# Nanobody mutations against a plant glutaredoxin domain

The target was a glutaredoxin domain-containing protein from land plants. Its site combined helices, adjoining loops and nearby strand residues.

Target sequence: MEDSLGEEQRMAQAMQEIEKLVQENAVVVFSQSRCCMCHVVKRLFCNLGVGPTVHELDERKEGVDMEKALLRLNNTVVLPTVFVGGKLVGGVDAVMAAHVSGNLVPRLKEAGALWL

Starting nanobody (VHH) binder: EVQLVESGGGLVKPGGSLRLSCAASGFTFSRNAMAWFRQAPGKEREFVSKIWTKGETVYADSVKGRFTISRDNAKNSLYLQMNSLRAEDTAVYYCAREGVFSPPEDDIWGQGTLVTVSS

All structures and binding effects here were computed, not measured. Numbering is sequential along each chain, rather than by an antibody scheme.

## Lys54 to Pro, Phe101 to Asp

With lysine 54 to proline and phenylalanine 101 to aspartate, the binder's predicted affinity sank far below the starting design's. In CDR2, Lys54 had formed a backbone hydrogen bond with target Glu24, while Phe101 in CDR3 had rested against target Met15, Ile18, Glu19, Leu73 and Phe83. No reliable complex emerged. Proline lacks a backbone NH and aspartate brings charge to a largely hydrophobic patch, so either could have hurt.

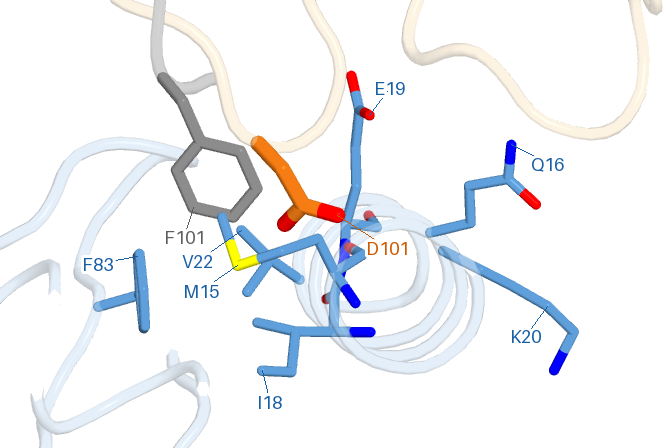
Phenylalanine 101 to aspartate, overlaid on the earlier pose near target Met15, Ile18 and Phe83, with the old side chain gray, the new orange and target residues blue. Each close-up shows one of several predicted models, with close polar atoms joined by dashes; the text counts only contacts that most of the models share.

## Trp52 to Phe, Thr53 to Ser, Glu56 to Asn

Tryptophan 52 to phenylalanine, threonine 53 to serine and glutamate 56 to asparagine produced far looser predicted binding than the start. Trp52 had covered target residues Gln23 through Ala26, plus Gly85 and Ala111, and Glu56 had hydrogen-bonded to the target's Ala26 backbone. The variant could not be placed confidently, but shorter side chains may have fallen short of these partners.

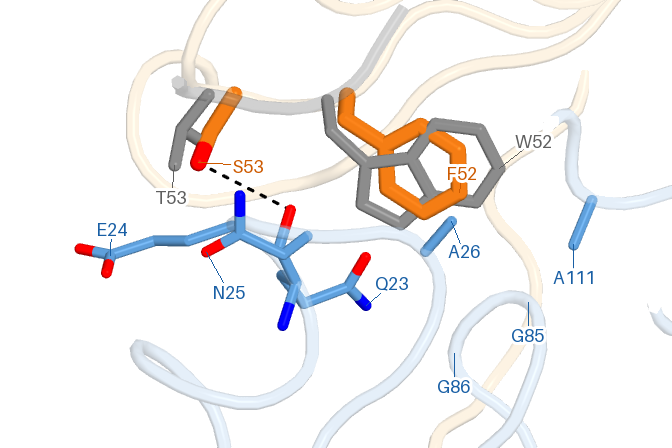
Tryptophan 52 to phenylalanine and threonine 53 to serine, near target Gln23 and Ala111.

## Trp52 to Leu, Thr53 to Asn, Thr57 to Ala

Following tryptophan 52 to leucine, threonine 53 to asparagine and threonine 57 to alanine, predicted binding was greatly reduced. Thr53 had hydrogen-bonded to the target's Gln23 backbone, whereas Thr57 had only grazed target Gly112. Losing the broad ring at binder position 52 was a plausible cause, though the new arrangement was uncertain.

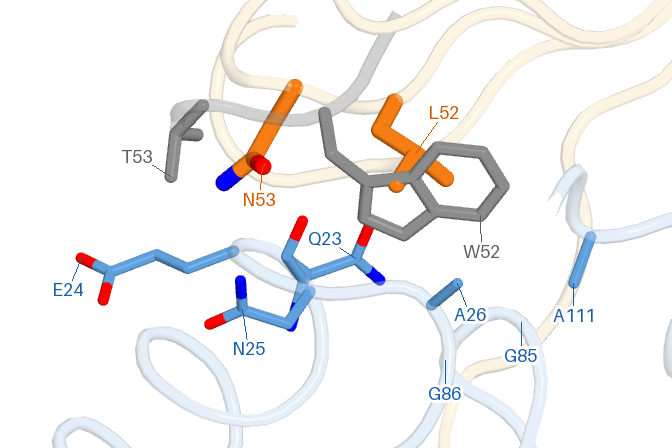
Tryptophan 52 to leucine and threonine 53 to asparagine, near target Gln23 and Gly85.

## Ala33 to Lys, Val58 to Thr

Alanine 33 to lysine with valine 58 to threonine was, as modelled, a large loss for binding. The backbone of Ala33 in CDR1 had bonded to target Gln23, and Val58 had leaned on target Ala111 and Gly112. Without a dependable structure, crowding by lysine and poorer packing by polar threonine both remained possible.

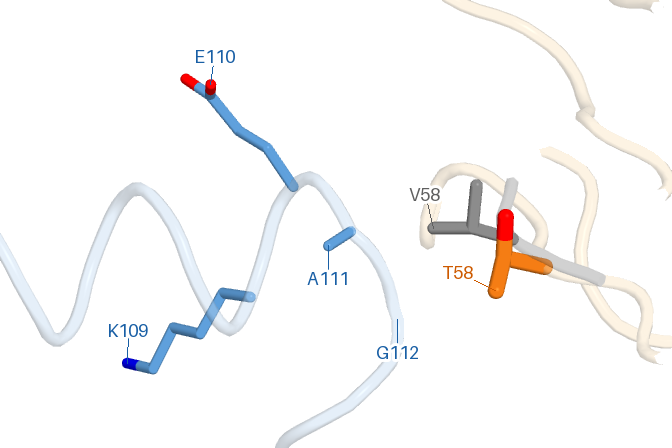
Valine 58 to threonine, beside target Ala111 and Gly112.

## Trp52 to Tyr, Thr53 to Ser

Tryptophan 52 to tyrosine and threonine 53 to serine made predicted binding stronger. Tyr52 kept most of tryptophan's packing and added a hydrogen bond to the target's Ala111 backbone. Ser53 gave up packing against target Gln23 but preserved the hydrogen bonds. A ring tipped with a hydroxyl seemed to suit this exposed backbone, although serine may have contributed. This variant became the best design so far.

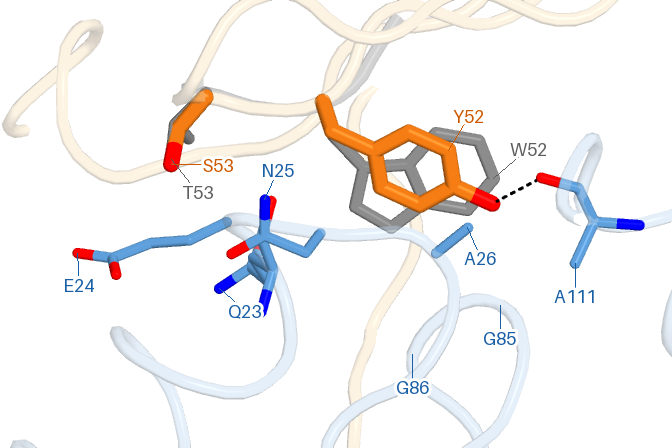
Tryptophan 52 to tyrosine and threonine 53 to serine, near target Gln23 and Ala111.

## Tyr52 to Phe, Ser53 to Thr

Tyrosine 52 to phenylalanine with serine 53 to threonine greatly weakened the predicted interaction. Phe52 packed as tyrosine had but lost the bond to target Ala111, suggesting that the hydroxyl mattered. Other contacts shifted too: Thr53 packed against target Gln23, binder Arg31 left target Lys20, and binder Lys54 traded its backbone bond with target Glu24 for a salt bridge.

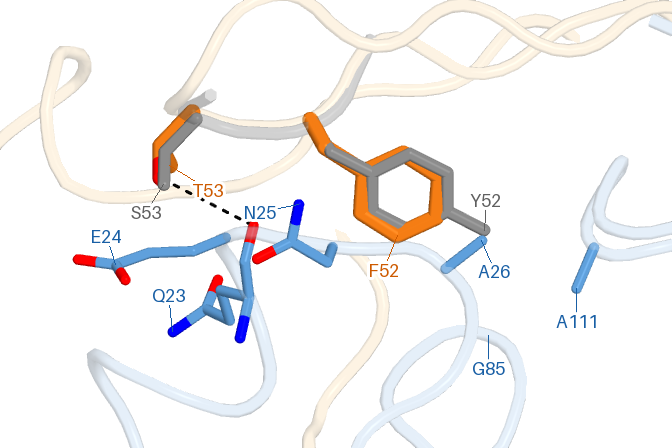
Tyrosine 52 to phenylalanine and serine 53 to threonine, near target Gln23, Glu24 and Ala111.

## Tyr52 to Phe, Ser102 to Ile

With tyrosine 52 to phenylalanine and serine 102 to isoleucine, expected affinity fell far below that of the best design so far. Ser102 had only brushed target Lys87. No trustworthy complex formed in the model; the missing tyrosine hydroxyl was again a suspect, as was isoleucine's bulk.

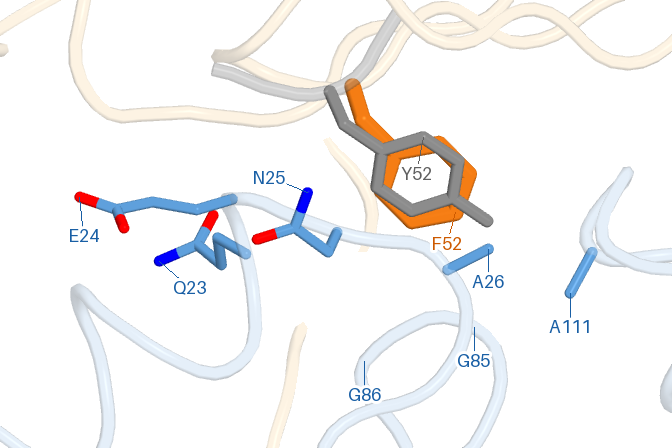
Tyrosine 52 to phenylalanine, near target Ala26, Gly85 and Ala111.

## Lys54 to Tyr, Val100 to Ile

Lysine 54 to tyrosine and valine 100 to isoleucine produced much looser computed binding than the best design so far. Lys54 had lain against target Glu24, and Val100 against target Glu19, Val22 and Gln23. The variant's placement was unresolved. Removing a positive charge near glutamate, or crowding the target helix, could have been responsible.

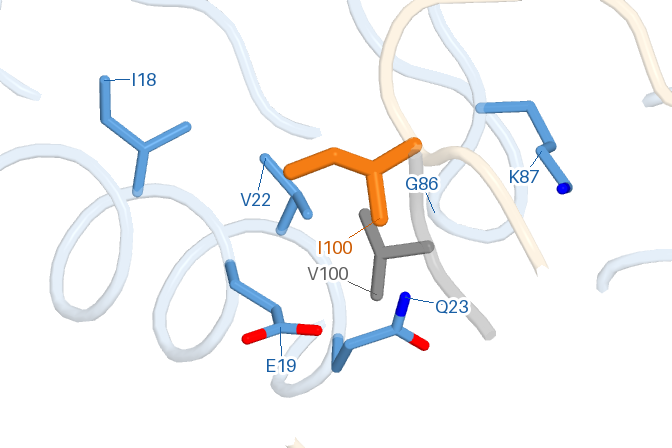
Valine 100 to isoleucine, beside target Glu19, Val22 and Gln23.

## Gly99 to Glu, Phe101 to His

After glycine 99 to glutamate and phenylalanine 101 to histidine, modelled binding was sharply reduced. Glu99 kept the backbone bond to target Lys87, and binder Asn32 gained a bond to target Gln23. His101, however, touched only Leu73 of the target's hydrophobic patch, which probably suited its polar ring poorly.

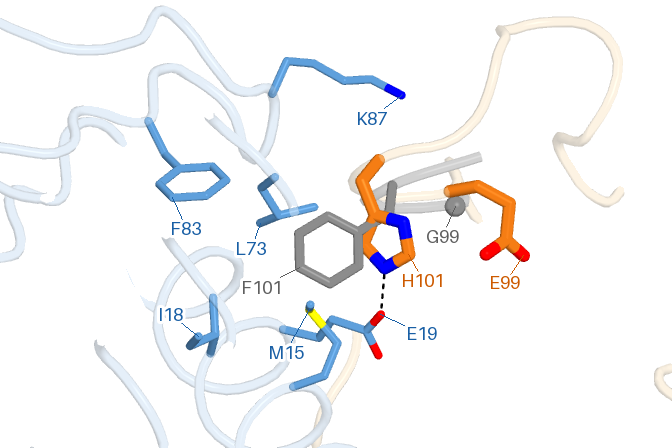
Phenylalanine 101 to histidine and glycine 99 to glutamate, near target Leu73, Phe83 and Lys87.

## Asn32 to Trp, Ala33 to Asn, Glu56 to Leu

Asparagine 32 to tryptophan, alanine 33 to asparagine and glutamate 56 to leucine amounted to a heavy predicted loss for binding. The model settled on no clear arrangement. Larger CDR1 residues may have crowded target Gln23, and leucine's side chain could not supply hydrogen bonds like glutamate's to target Asn25 and Ala26.

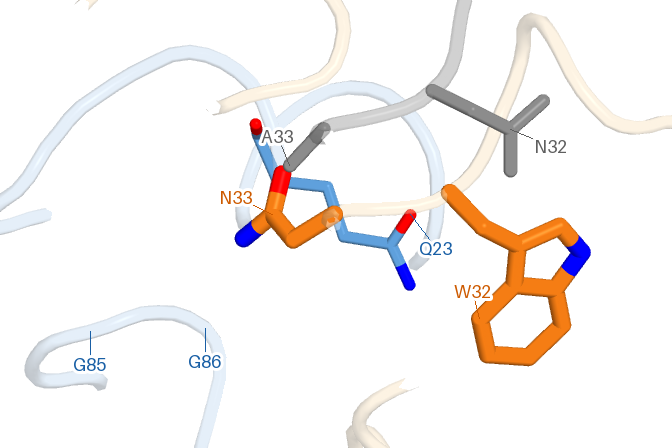
Alanine 33 to asparagine and asparagine 32 to tryptophan, near target Gln23 and Gly85.

## Lys54 to Asn, Glu56 to His

Lysine 54 to asparagine and glutamate 56 to histidine made predicted binding much weaker. The original pair had held target Glu24, Asn25 and Ala26. Both replacements can form hydrogen bonds, and with no reliable structure the loss went unexplained.

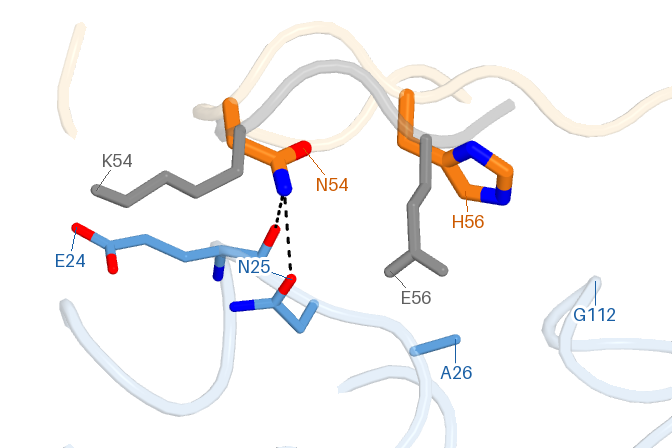
Lysine 54 to asparagine and glutamate 56 to histidine, near target Glu24, Asn25 and Ala26.

## Asn32 to Tyr, Ala33 to Thr

Asparagine 32 to tyrosine with alanine 33 to threonine severely weakened the modelled interaction. Both residues gained contact with target Gln23, but CDR2 suffered. Lys50 lost its bond to the target's Gly85 backbone, Lys54 swapped its backbone bond with target Glu24 for a salt bridge, and Glu56 stopped packing against target Asn25. Added bulk in CDR1 may have displaced the neighbouring loop.

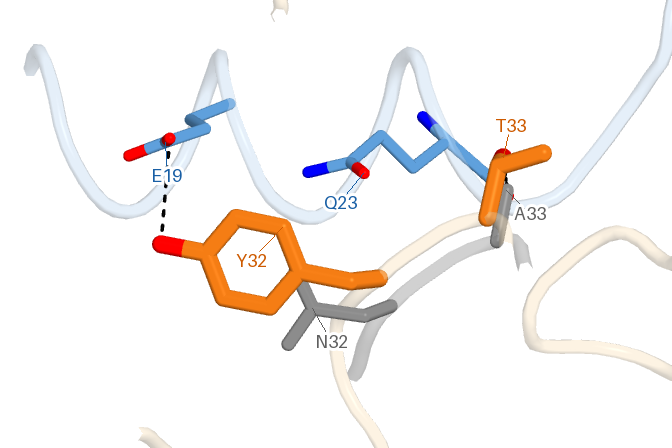
Alanine 33 to threonine and asparagine 32 to tyrosine, near target Glu19 and Gln23.

## Glu56 to Gln, Gly99 to Ser, Phe101 to Leu

With glutamate 56 to glutamine, glycine 99 to serine and phenylalanine 101 to leucine, predicted affinity rose above that of the best design so far. Gln56 let go of target Asn25 but bonded to the backbones of target Ala26 and Gly112. Ser99 retained the bond to target Lys87, and Leu101 covered the target's hydrophobic patch except Ile18. Glutamine's ability to donate hydrogen bonds may have helped, as might a less flexible CDR3. All three mutations were carried forward.

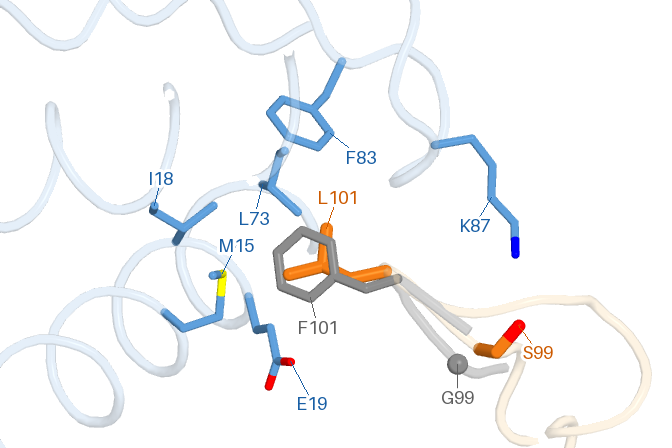
Phenylalanine 101 to leucine and glycine 99 to serine, near target Met15, Phe83 and Lys87.

## Ser53 to Val, Leu101 to Val

Serine 53 to valine and leucine 101 to valine gave far looser predicted binding. Val53, lacking a hydroxyl, lost a bond to the target's Gln23 backbone despite added packing. Val101 no longer reached target Met15 or Phe83, suggesting that length mattered alongside hydrophobicity.

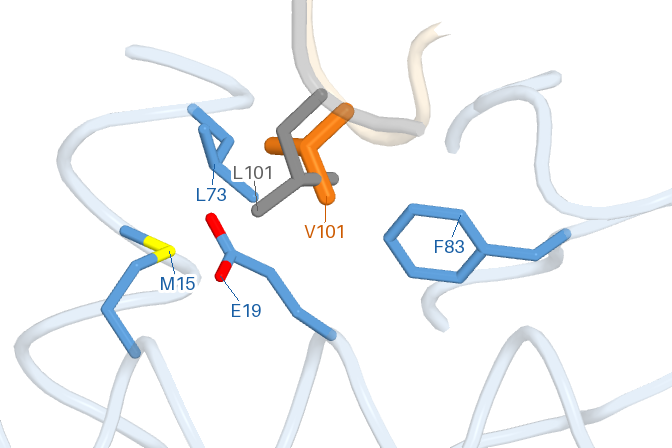
Leucine 101 to valine, near target Met15, Leu73 and Phe83.

## Asn32 to His, Thr57 to Tyr

Following asparagine 32 to histidine and threonine 57 to tyrosine, computed binding was enhanced. His32 kept asparagine's packing against target Gln23 and added a hydrogen bond to it. Tyr57 skimmed target Gly112, where threonine had made no lasting contact. The new bond offered a plausible explanation, but neither mutation was tested alone. This variant became the best design so far.

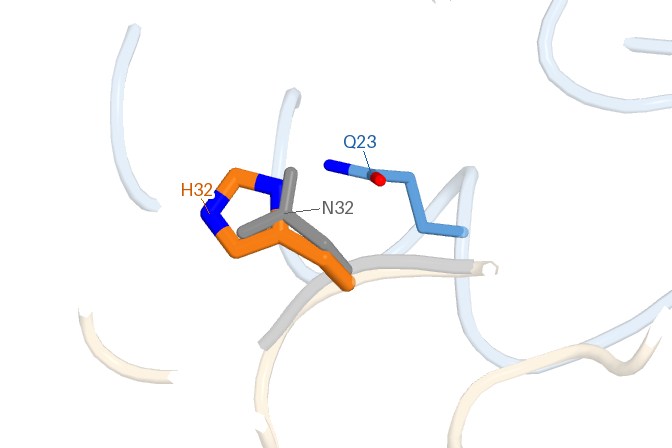
Asparagine 32 to histidine, beside target Gln23.

## Ser53 to Arg, Gly55 to Arg

Serine 53 to arginine with glycine 55 to arginine was a predicted loss for binding. Arg53 formed a salt bridge with target Glu24, but both it and binder Arg31 sat near the target's positive Lys20. Binder His32 lost its hold on target Gln23, and Arg55 found no steady partner. Repulsion and lost contacts probably outweighed the salt bridge.

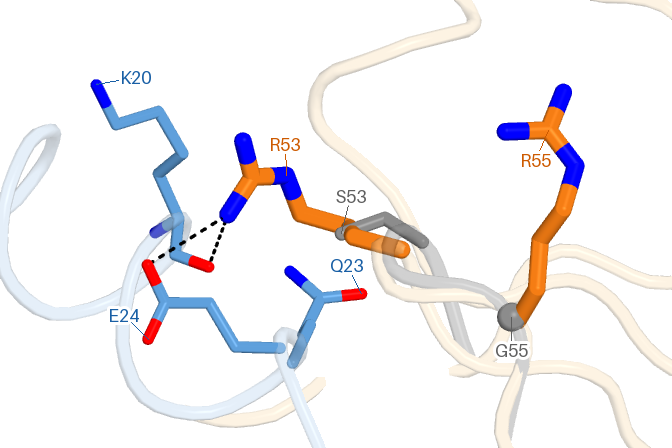
Serine 53 to arginine and glycine 55 to arginine, near target Lys20, Gln23 and Glu24.

## Arg31 to Ser, Ser53 to Asp, Val100 to Leu

Arginine 31 to serine, serine 53 to aspartate and valine 100 to leucine made expected binding far weaker. Arg31 had rested on target Lys20, while Ser53 and Val100 had met target Gln23. No convincing complex was found. Aspartate may have repelled target Glu24, or leucine may have been too large.

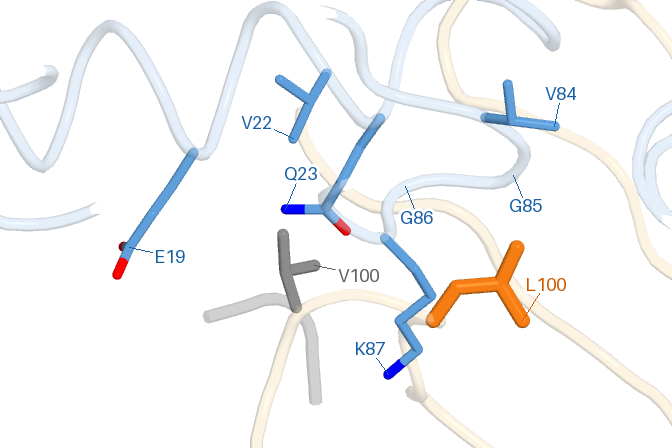
Valine 100 to leucine, overlaid on the earlier pose near target Glu19, Val22 and Gln23.

## The final design and what the target wants

The best design overall was the variant that introduced His32 and Tyr57, having inherited Tyr52, Ser53, Gln56, Ser99 and Leu101. Its predicted binding far exceeded the start's, and its interface was modelled with confidence.

Final sequence: EVQLVESGGGLVKPGGSLRLSCAASGFTFSRHAMAWFRQAPGKEREFVSKIYSKGQYVYADSVKGRFTISRDNAKNSLYLQMNSLRAEDTAVYYCARESVLSPPEDDIWGQGTLVTVSS

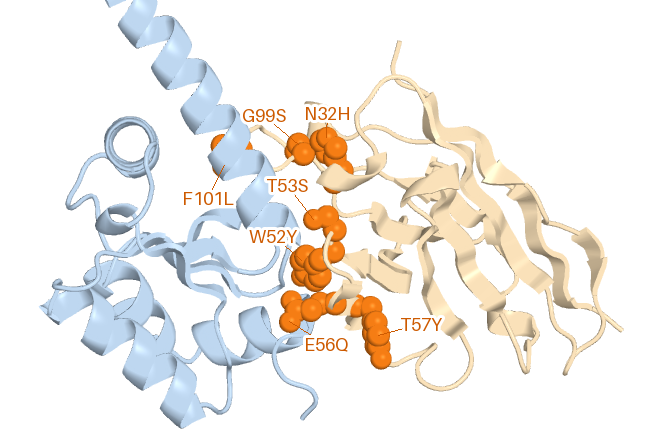
The final complex, with the target pale blue, the binder pale orange and side chains that differ from the start as orange spheres.

The predictions favored a CDR2 that hydrogen-bonded to exposed target backbone: Lys50 to target Gly85, Tyr52 to target Ala111, Ser53 to target Gln23, Lys54 to target Glu24 and Gln56 to target Ala26. The preferred combination had a hydroxyl-bearing ring at 52, a small hydroxyl side chain at 53 and a neutral amide at 56, with nonpolar Val58 packing alongside.

They also favored surrounding target Gln23 with the binder's hydrogen-bonding His32, small Ala33 and compact Val100. Binder position 101 did best with a hydrophobic side chain long enough to reach target Met15 and Phe83.

The predictions disfavored variants with phenylalanine or leucine at binder position 52, larger residues at 33 or 100, charge at 53, replacements for Lys54, or polar or short residues at 101. Because the mutations came in groups, each of these preferences remained an inference.